# Side-chain replacements in an antibody Fv directed at a BON domain

The target was a BON domain-containing protein from the Pseudomonas syringae group.

Target sequence: MGLDNLLVIRSKVDIQDIKRLIEEALARSSELDPTRIRICADGDQVKLEGTVHRWRERKAVEHIAWAVPGVKHVENHLLIT

Starting Fv, with heavy and light chains each numbered sequentially: VH: QVQLVQSGAEVKKPGSSVKVSCKASGGTISKYFISWVRQAPGQGLEWMGWIIPRSGGTNYAQKFQGRVIITADESSNTAYMELNSLKSEDTAVYYCAKGGDLDLDYPLDLDYFPFDIWGQGTMVTVSS VL: DIVLTQTPLSLPVSLGDQASISCRSSQSLDDDDGDSDLHWYLQKPGQSPKLLIYKVSNRFSGVPDRFSGSGSGTDFTLKISRVEAEDLGVYFCSQDLGYGGYTFGAGTKLELK

Folding the sequences together gives this model.
């Protein structure tokens, strides 16, 4: 449970790094609510699920996902509510 | 200040391949996504695909899926487009073009991707 | 796929005329905020295309104010209030799907009568 926080052996485990990097970028935005967004990473494929409030936010979340190193494909399933 | 400089004109035979380069100067290619657009003589513009050099992610227009390979090399600041199994119908000017900047710190500020910088174009002629 | 239909395909003018070019989309381009990712490019003879107008109505840097864009939904228009010789060439509308790709209209050739 706490091994990830206490000891980091830097390996190239793509799925954990991709999801974490997307989550960290979402957290830096004051206008996006990362708790309503789910990131599903399967190898180099990413699926975005959950909700946002505006079309501009939907585009921004997809932008973040595409910009993360190692991401080869993004499926955006975010709903606007 | 950002410029895209493309490789020179090429003459190819049907069935062969061509690889066109697009080198950025005045900017770092990993900050952009790069599209390839072609124009057959006297015809309109046709989008072929894009690459995000930072991640290696690509998207290809359905018409070119399976024949086009777009790559990038961050160390040389260059993107490439390779088109395989050339036919006479592939005779065209091939352009690279820069889309919007990738900025993970301010993702809400980048909400459009017009092609603001274009390369000079590369004529590829496919003839026997 | 979204199809963009430009009319007219050829637009003969005299210098000083007002010109109007239509771009119609097979589907609405509006998002929930009322914005549309529709852009206009000008390709002068022998040159690469150049960005003219982005997101319907925003003039790109260096574009004279005689160019204006408007529209929403499926219907978009580029207007030139007073055509000058440097405005001659082919105008393309383009729809930007973000990471989903791009489509272009077939072009409108602005030429002297």
């Amino acid at each position: 449970m706490g091994l990830d926080n206490l000891l980091v052996i830097r390996s190239k485990v793509d799925i954990q790094d991709i999801k974490r990097l997307i989550e960290e970028a979402l957290a830096r935005s004051s206008e996006l609510d990362p708790t309503r967004i789910r990131i599903c990473a399967d190898g180099d494929q990413v699926k975005l699920e959950g909700t946002v409030h505006r079309w501009r936010e939907r585009k921004a979340v997809e932008h973040i996902a595409w910009a993360v190193p190692g991401v080869k494909h993004v499926e955006n399933h975010l709903l606007i509510t | 200040q950002v410029q895209l400089v493309q490789s020179g004109a090429e003459v190819k035979k049907p069935g062969s391949s061509v690889k066109v380069s697009c080198k950025a100067s005045g900017g770092t290619i990993s900050k952009y996504f790069i599209s390839w657009v072609r124009q057959a003589p006297g015809q309109g513009l046709e989008w072929m695909g894009w690459i995000i050099p930072r991640s290696g992610g690509t998207n290809y227009a359905q018409k070119f899926q399976g024949r086009v390979i777009i790559t990038a090399d961050e160390s040389s600041n260059t993107a490439y487009m390779e088109l395989n199994s050339l036919k006479s119908e592939d005779t065209a000017v091939y352009y690279c073009a820069k889309g919007g900047d990738l900025d993970l710190d301010y993702p809400l500020d980048l909400d459009y991707f017009p092609f603001d910088i274009w390369g000079q174009g590369t004529m590829v002629t496919v003839s026997s | 796929d979204i199809v963009l239909t430009q009319t007219p395909l050829s637009l003969p003018v005299s210098l000083g005329d007002q010109a109007s070019i239509s771009c119609r989309s097979s589907q609405s381009l509006d998002d929930d905020d009322g914005d549309s990712d529709l852009h206009w490019y000008l390709q002068k003879p022998g040159q690469s295309p150049k960005l003219l107008i982005y997101k319907v109505s925003n003039r790109f840097s260096g574009v004279p104010d005689r160019f204006s864009g408007s529209g929403s939904g499926t219907d978009f228009t580029l207007k030139i209030s007073r055509v000058e010789a440097e405005d001659l060439g082919v105008y393309f509308c383009s729809q930007d799907l973000g990471y989903g790709g791009y489509t272009f209209g077939a072009g409108t050739k602005l030429e002297l009568k």

All structures and effects described here were predicted, and no binding measurement contributed to them.

## CDR-H3 and the target's helices

The first variant was heavy L104A + light G100P. Heavy L104 lay against target I64 and A67, while light G100 had no lasting contact. As I read the prediction, the pair was a loss for binding, and the starting design remained the incumbent. No reliable bound arrangement emerged. Proline may have constrained CDR-L3 where glycine had allowed freedom, but its effect could not be separated from that of shortening the leucine.

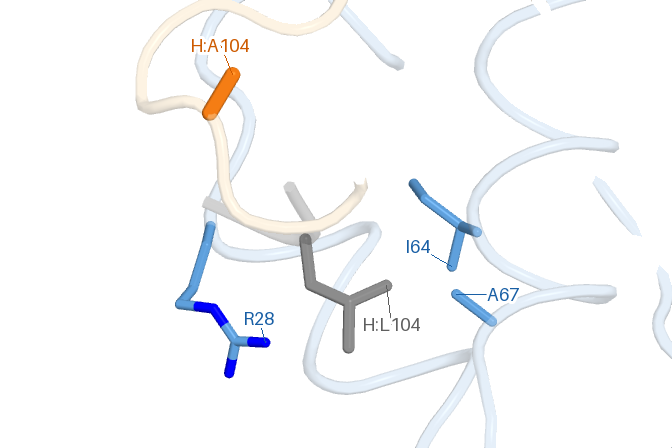
Heavy L104A is overlaid on the earlier design's pose near target R28, I64 and A67, with the old side chain gray, the new one orange and the target blue. Here and below, any dashes link polar atoms that lie close in one sampled model; only those that persist from model to model count as bonds in the text.

Heavy L104T + P107E was examined next. Both original residues met target I64, and the leucine also reached A67. Predicted binding was diminished, and the variant could not be placed with confidence. Bringing polar groups, one of them charged, to a hydrophobic patch was a plausible cause, as was losing the proline's restraint on the loop.

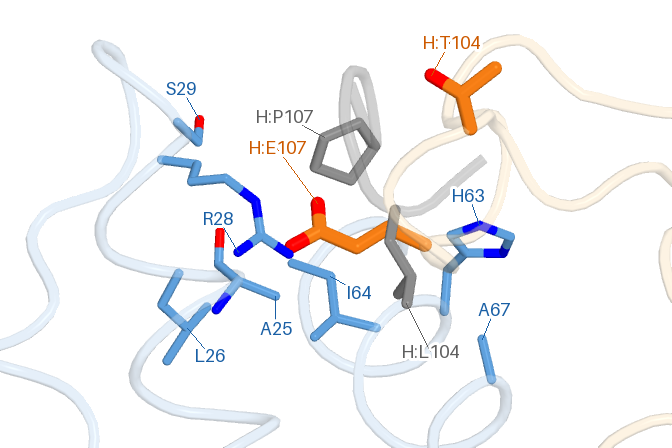
Heavy L104T + P107E is overlaid on the earlier design's pose near target R28, I64 and A67.

In heavy R54Y + L102P, the arginine had only grazed target A67 and P69, whereas the leucine had rested on target H63. The prediction classed this variant as affinity-reducing. Its position on the target was uncertain, so contacts offered no explanation, although proline could have distorted the CDR-H3 backbone.

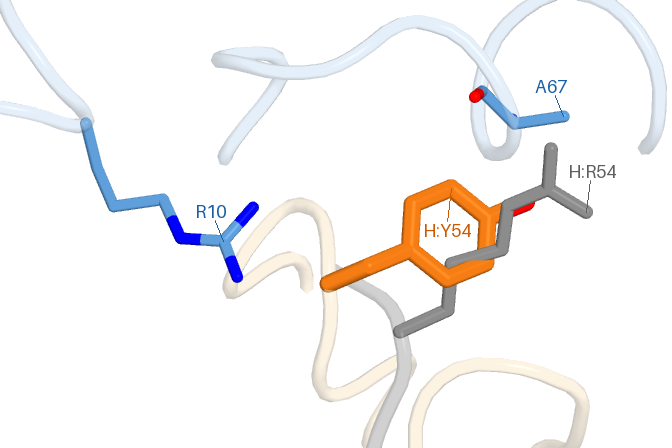
Heavy R54Y is shown with target R10 and A67.

Heavy D103I + light Y99N altered two neighbors of target H63. The aspartate brushed it, while the tyrosine hydrogen-bonded to it and lay against target E62 and W66 as well. With this modification, predicted affinity fell sharply, and no dependable complex was obtained. The tyrosine seemed the more costly loss, since asparagine could supply neither its reach nor its aromatic face.

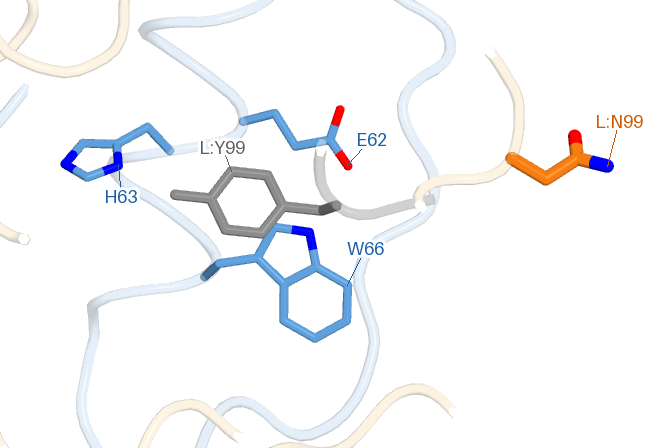
Light Y99N is overlaid on the earlier design's pose beside target E62, H63 and W66.

Heavy L102I + L108F replaced one leucine touching target H63 and another touching target E31, R56 and A60, the latter also bonded to R56 through its backbone. This variant was predicted to engage the target more strongly and became the incumbent. Heavy I102 met target A67, while heavy F108 lacked the backbone bond but extended its packing to target L32 and E57. The broad ring probably covered this surface more fully. Elsewhere, heavy T58 gained a backbone hydrogen bond with target K72, heavy L104 reached target A25, and light D32 formed a salt bridge with target R54.

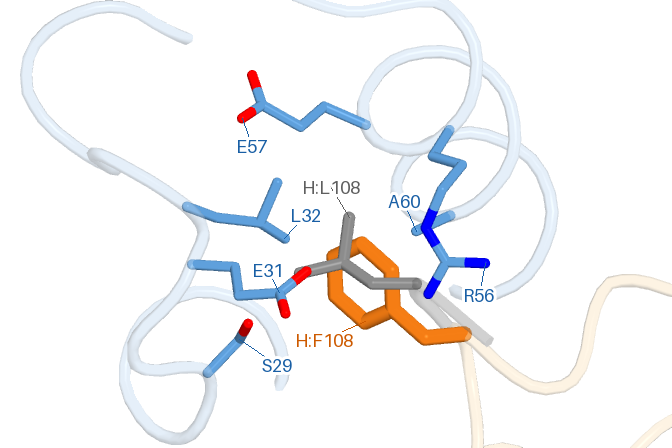
Heavy L108F is shown among target E31, L32, R56, E57 and A60.

Heavy G57L + F108T + Y112Q removed that phenylalanine, together with a glycine that skirted target W66, V71 and K72 and a tyrosine without persistent contacts. Where these replacements were made, computed affinity dropped steeply. No credible pose remained. Threonine was probably too small to cover the phenylalanine's site, and leucine may have crowded the space beside the glycine.

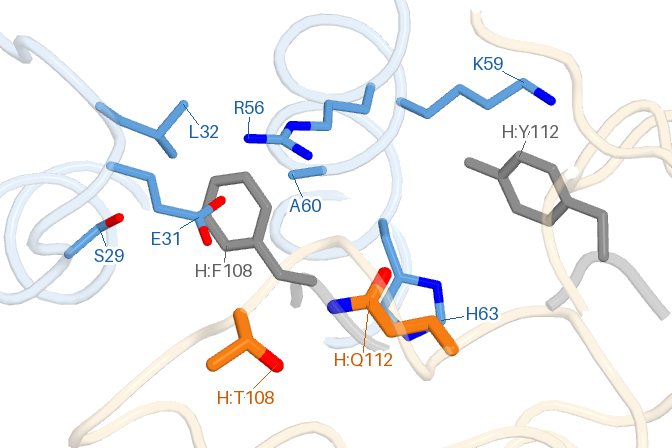
Heavy F108T + Y112Q is shown with target E31, L32, R56, K59, A60 and H63.

## CDR-H3 and the neighboring loops

The next variant was heavy F33L + heavy L104A + light G100R. Of the original residues, only heavy L104 consistently touched the target, at A25, I64 and A67. I read the prediction as a gain for binding, and all three replacements were carried forward. Heavy L33 and light R100 stayed off the target, and heavy A104 merely brushed target H63. Heavy R54 reached target P69 and heavy I102 gained a backbone bond to target H63, but the heavy T58 and D103 backbone bonds and the salt bridge from heavy D105 to target R28 disappeared. These contacts did not explain the gain. The result did suggest that the first variant had suffered from its proline rather than its alanine, although the backgrounds differed.

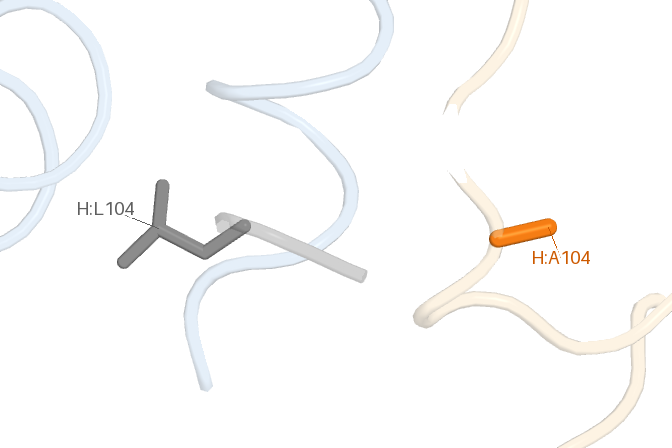
Heavy L104A is shown with the old binder overlaid on the new pose and no target residue near enough to draw.

Heavy I52L + Y106F + F108Y was then examined. In the incumbent, these residues touched target W66, target K59 and H63, and target R56, respectively. Modelled binding was diminished. Heavy L52 kept W66, but heavy F106 moved to target E31, L32 and A60, heavy Y108 scarcely reached R56, and heavy I102 lost target A67. Moving a hydroxyl from one ring to the other may have rearranged the loop unfavorably.

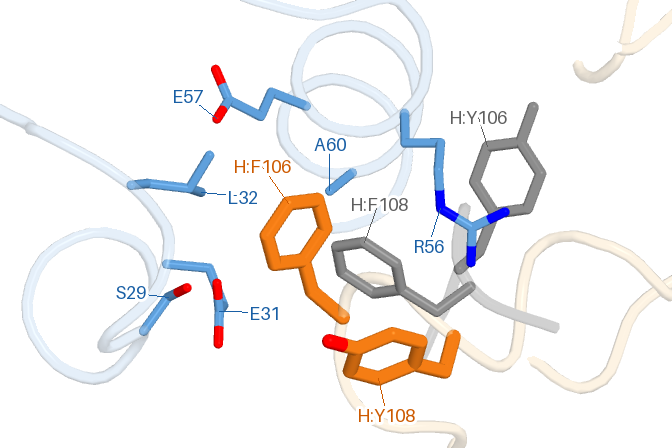
Heavy Y106F + F108Y is shown near target E31, L32, R56 and A60, with the old binder overlaid on the new pose.

Heavy D101Y + I102L + Y112F involved an aspartate with no stable contact, an isoleucine touching target A67 and backbone-bonded to target H63, and a tyrosine that now lay against H63. The variant was classed as affinity-enhancing in the prediction and became the incumbent. Heavy Y101 made no regular contact, L102 kept A67 without the backbone bond, and F112 kept H63. Heavy A104 and P107 settled onto target I64, and heavy D105 recovered its salt bridge with target R28. The benefit therefore seemed to come from a better-seated loop, and no single replacement could be credited.

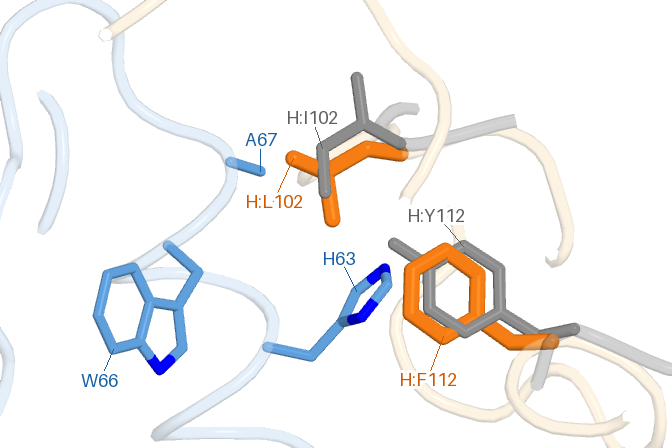
Heavy I102L + Y112F is shown beside target H63, W66 and A67.

Heavy I52N + F108L + F112L changed residues lying, respectively, on target W66, on the target's E31, L32, R56 and A60 surface, and on target H63. With the binder so modified, its predicted affinity fell greatly. Heavy N52 only skimmed W66 and A67, L108 retained just A60, and L112 left the target. Heavy L102 and A104 lost their packing too. Hydrophobic coverage had thinned at several sites at once, which probably accounted for the size of the decline.

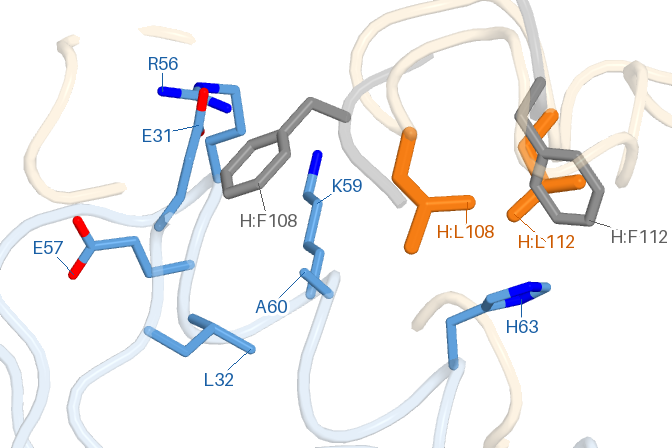
Heavy F108L + F112L is shown with target E31, L32, R56, A60 and H63.

## CDR-H2, CDR-L1 and the tip of CDR-H3

In heavy G57Y + light D31M, the glycine had lain at the margin of target W66, V71 and K72, and the aspartate against target W55. This variant was predicted to engage the target far less strongly than the incumbent did. Light M31 kept W55, and heavy Y57 reached W66 and target H73. Although new hydrogen bonds appeared elsewhere, heavy W50 lost W66, heavy S55 lost its bond to the V71 backbone, and light D32 lost its backbone bond to target R54. The bulky tyrosine may have displaced its neighbors in CDR-H2.

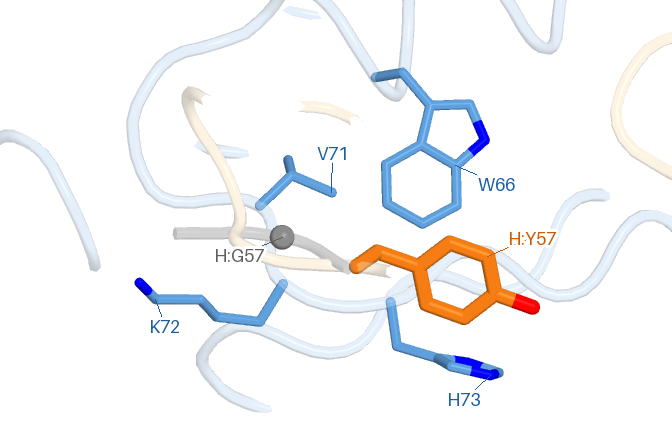
Heavy G57Y is shown with target W66, V71, K72 and H73.

Heavy A104Y + F108L enlarged the residue on target I64 and reduced the one spanning target E31, L32, R56 and A60. Where this pair was introduced, predicted affinity slipped. Heavy Y104 reached target L21, A25 and V68 and hydrogen-bonded to the L21 backbone, while heavy L108 met target S29, E31 and A60 but not L32 or R56. The tyrosine's new contacts apparently did not make up for the missing phenylalanine.

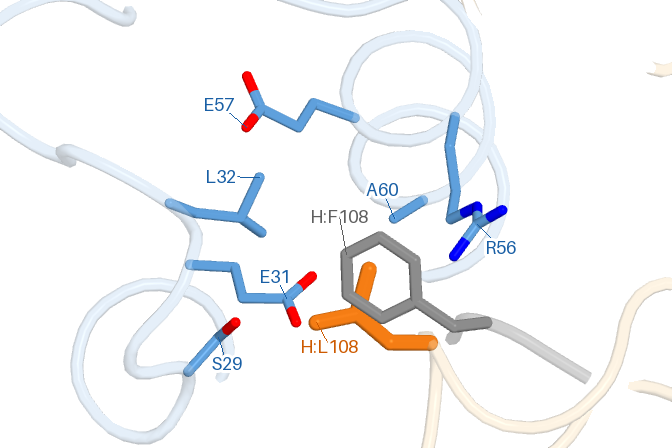
Heavy F108L is shown among target S29, E31, L32, R56 and A60.

The following variant was heavy P107I + light D32N. The proline rested on target A60 and I64. The aspartate touched target R54 and W55, hydrogen-bonded with both, and formed a salt bridge with R54. To my reading, the pair was a predicted loss for binding. Heavy I107 kept the proline's contacts and added target E31, while light N32 bonded to the backbone of target H53 and W55 but could form no salt bridge. Lost charge pairing or a looser CDR-H3 may have outweighed the added contacts.

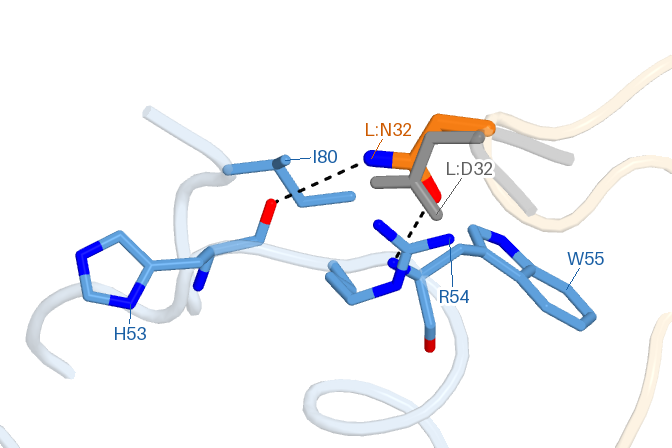
Light D32N is shown beside target H53, R54 and W55.

Heavy G57A + light D31F was examined at the glycine bordering target W66, V71 and K72 and the aspartate on target W55. Predicted binding was enhanced, and the variant became the incumbent. Heavy A57 fitted against W66 and K72, and light F31 lay on W55. Heavy D103 regained a backbone bond to target H63, heavy F108 reached target E57, and heavy F113 met target K59. A methyl group plausibly filled a gap too narrow for leucine or tyrosine, and an aromatic ring may have suited the tryptophan, though neither replacement was tested alone.

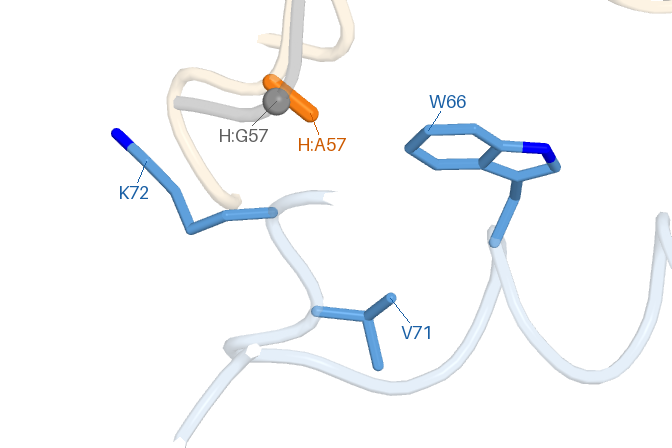
Heavy G57A is shown with target W66, V71 and K72.

## The light chain and target W55 to W66

Heavy S55Y + light L97Q + light Y99L replaced a serine that touched target G70 and bonded to the V71 backbone, a leucine without regular contacts, and the tyrosine on target E62, H63 and W66. The prediction classed the variant as strongly affinity-reducing. It could not be positioned reliably. Leucine lacked the tyrosine's ring and hydroxyl, while a large residue at heavy 55 probably could not reproduce the serine's close approach to the target backbone.

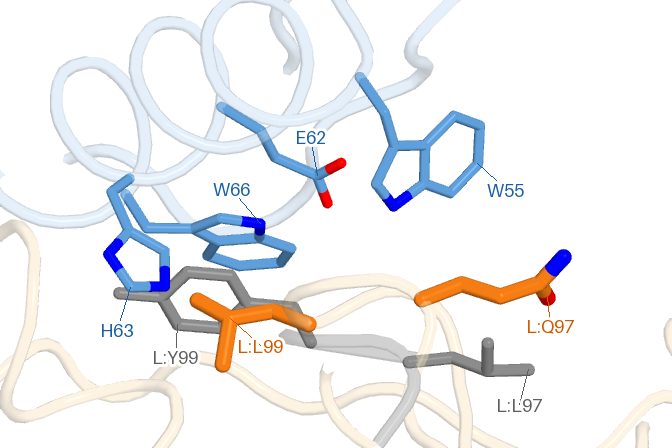
Light L97Q + Y99L is shown with target W55, E62, H63 and W66.

Heavy L102T + light D37E + light D96Y altered the leucine on target A67 and both aspartates that formed salt bridges with target K59. Through these replacements, computed affinity fell markedly. Light E37 preserved its bridge, but light Y96 and heavy T102 had no sustained contact. The binder shifted, and CDR-H2 lost its hold on target P69, G70 and V71. Removing a charge partner of the lysine and a hydrophobic contact together probably destabilized the original arrangement.

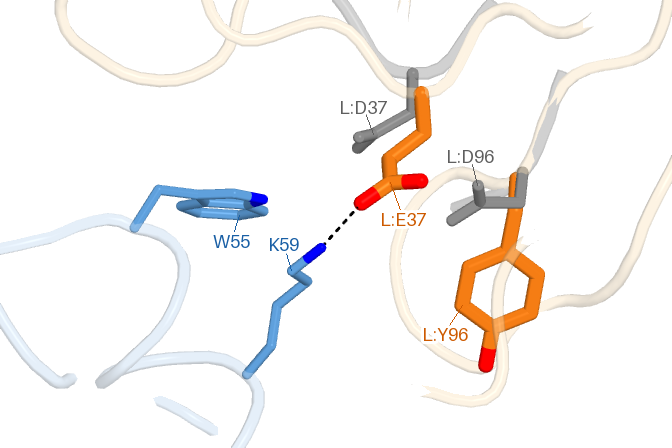
Light D37E + D96Y is shown near target W55 and K59, with the old binder overlaid on the new pose.

Heavy L102V + light Y99K again changed the leucine on target A67, this time with the tyrosine on target E62, H63 and W66. The variant was modelled as engaging the target much less strongly than the incumbent did. Heavy V102 kept A67, but light K99 made no lasting contact, and light K55 ended up near the like-charged target K59. Contacts with target P69 and G70 were also lost. Because valine preserved its packing, removal of the tyrosine was the likelier cause.

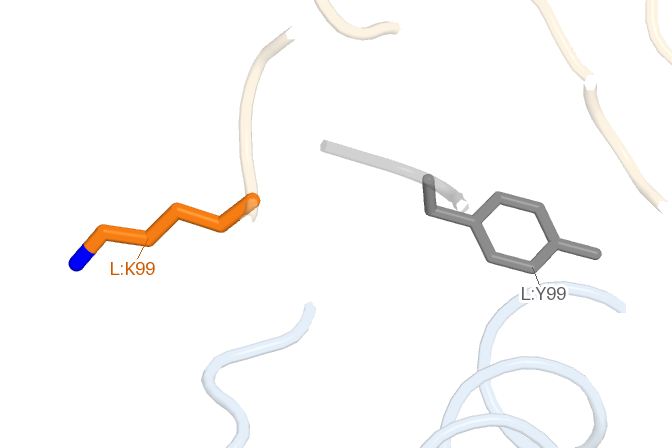
Light Y99K is shown with the old binder overlaid on the new pose and no target residue within drawing range.

In heavy F112L + light D32L + light D35Y, the phenylalanine had rested on target H63. Light D32 had lain along target R54, W55 and R56, bonding to the backbone of the latter two, while light D35 had no consistent partner. Where these replacements were made, predicted affinity slipped. Light Y35 met target K59 and hydrogen-bonded to target E62, but heavy L112 hardly reached H63, light L32 disengaged, and light F31 lost W55. Leucine could not accept the aspartate's hydrogen bonds, which probably loosened CDR-L1.

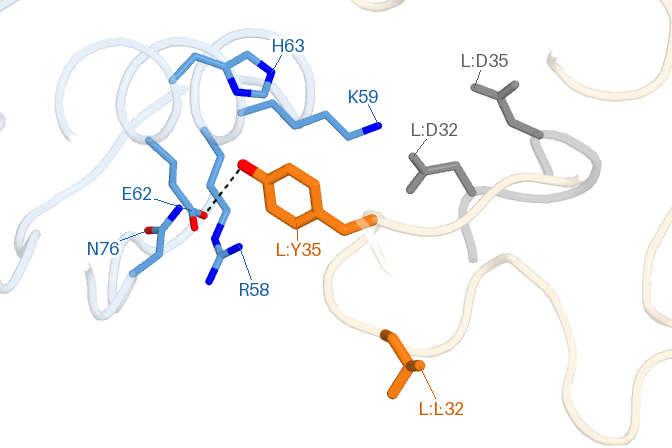
Light D32L + D35Y is shown near target R58, K59, E62 and H63, with the old binder overlaid on the new pose.

## The interface as a whole

The best design was the incumbent established by heavy G57A + light D31F. It carried heavy F33L + G57A + D101Y + L104A + L108F + Y112F and light D31F + G100R, with heavy 102 restored to leucine. It was predicted to bind far better than the starting design, with a confidently modelled interface.

Final sequence: VH: QVQLVQSGAEVKKPGSSVKVSCKASGGTISKYLISWVRQAPGQGLEWMGWIIPRSGATNYAQKFQGRVIITADESSNTAYMELNSLKSEDTAVYYCAKGGYLDADYPFDLDFFPFDIWGQGTMVTVSS VL: DIVLTQTPLSLPVSLGDQASISCRSSQSLDFDDGDSDLHWYLQKPGQSPKLLIYKVSNRFSGVPDRFSGSGSGTDFTLKISRVEAEDLGVYFCSQDLGYRGYTFGAGTKLELK

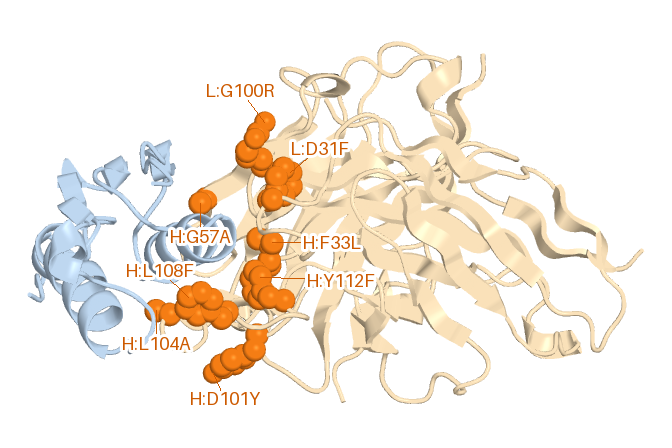
The whole final complex is shown with the target pale blue, the binder pale orange and the side chains that differ from the start as orange spheres.

Because every variant combined replacements, the preferences at individual positions remained inferences. The predictions favored aromatic side chains against the target's helical surface: tyrosine at light 99 for target E62, H63 and W66, phenylalanine at heavy 108 for target E31, L32, R56, E57 and A60, and phenylalanine at heavy 112 for target H63. Phenylalanine at light 31 also appeared to suit target W55. Nonpolar contacts completed the core, with heavy W50 and I52 on target W66, leucine or isoleucine at heavy 102 on target A67, and heavy A104 and P107 on target I64.

Around this core, the predictions favored acidic partners for the target's basic regions: light D37 and D96 at target K59, heavy D105 at target R28, and light D32 along target R54 to R56. Near target W66 and the following loop, they favored small residues, serine at heavy 55 and alanine at heavy 57. They disfavored bulk at those two positions, polar side chains in place of the nonpolar contacts, and loss of the charge at light 32 or 96. Most consistently, they argued against replacing light Y99 or heavy F108.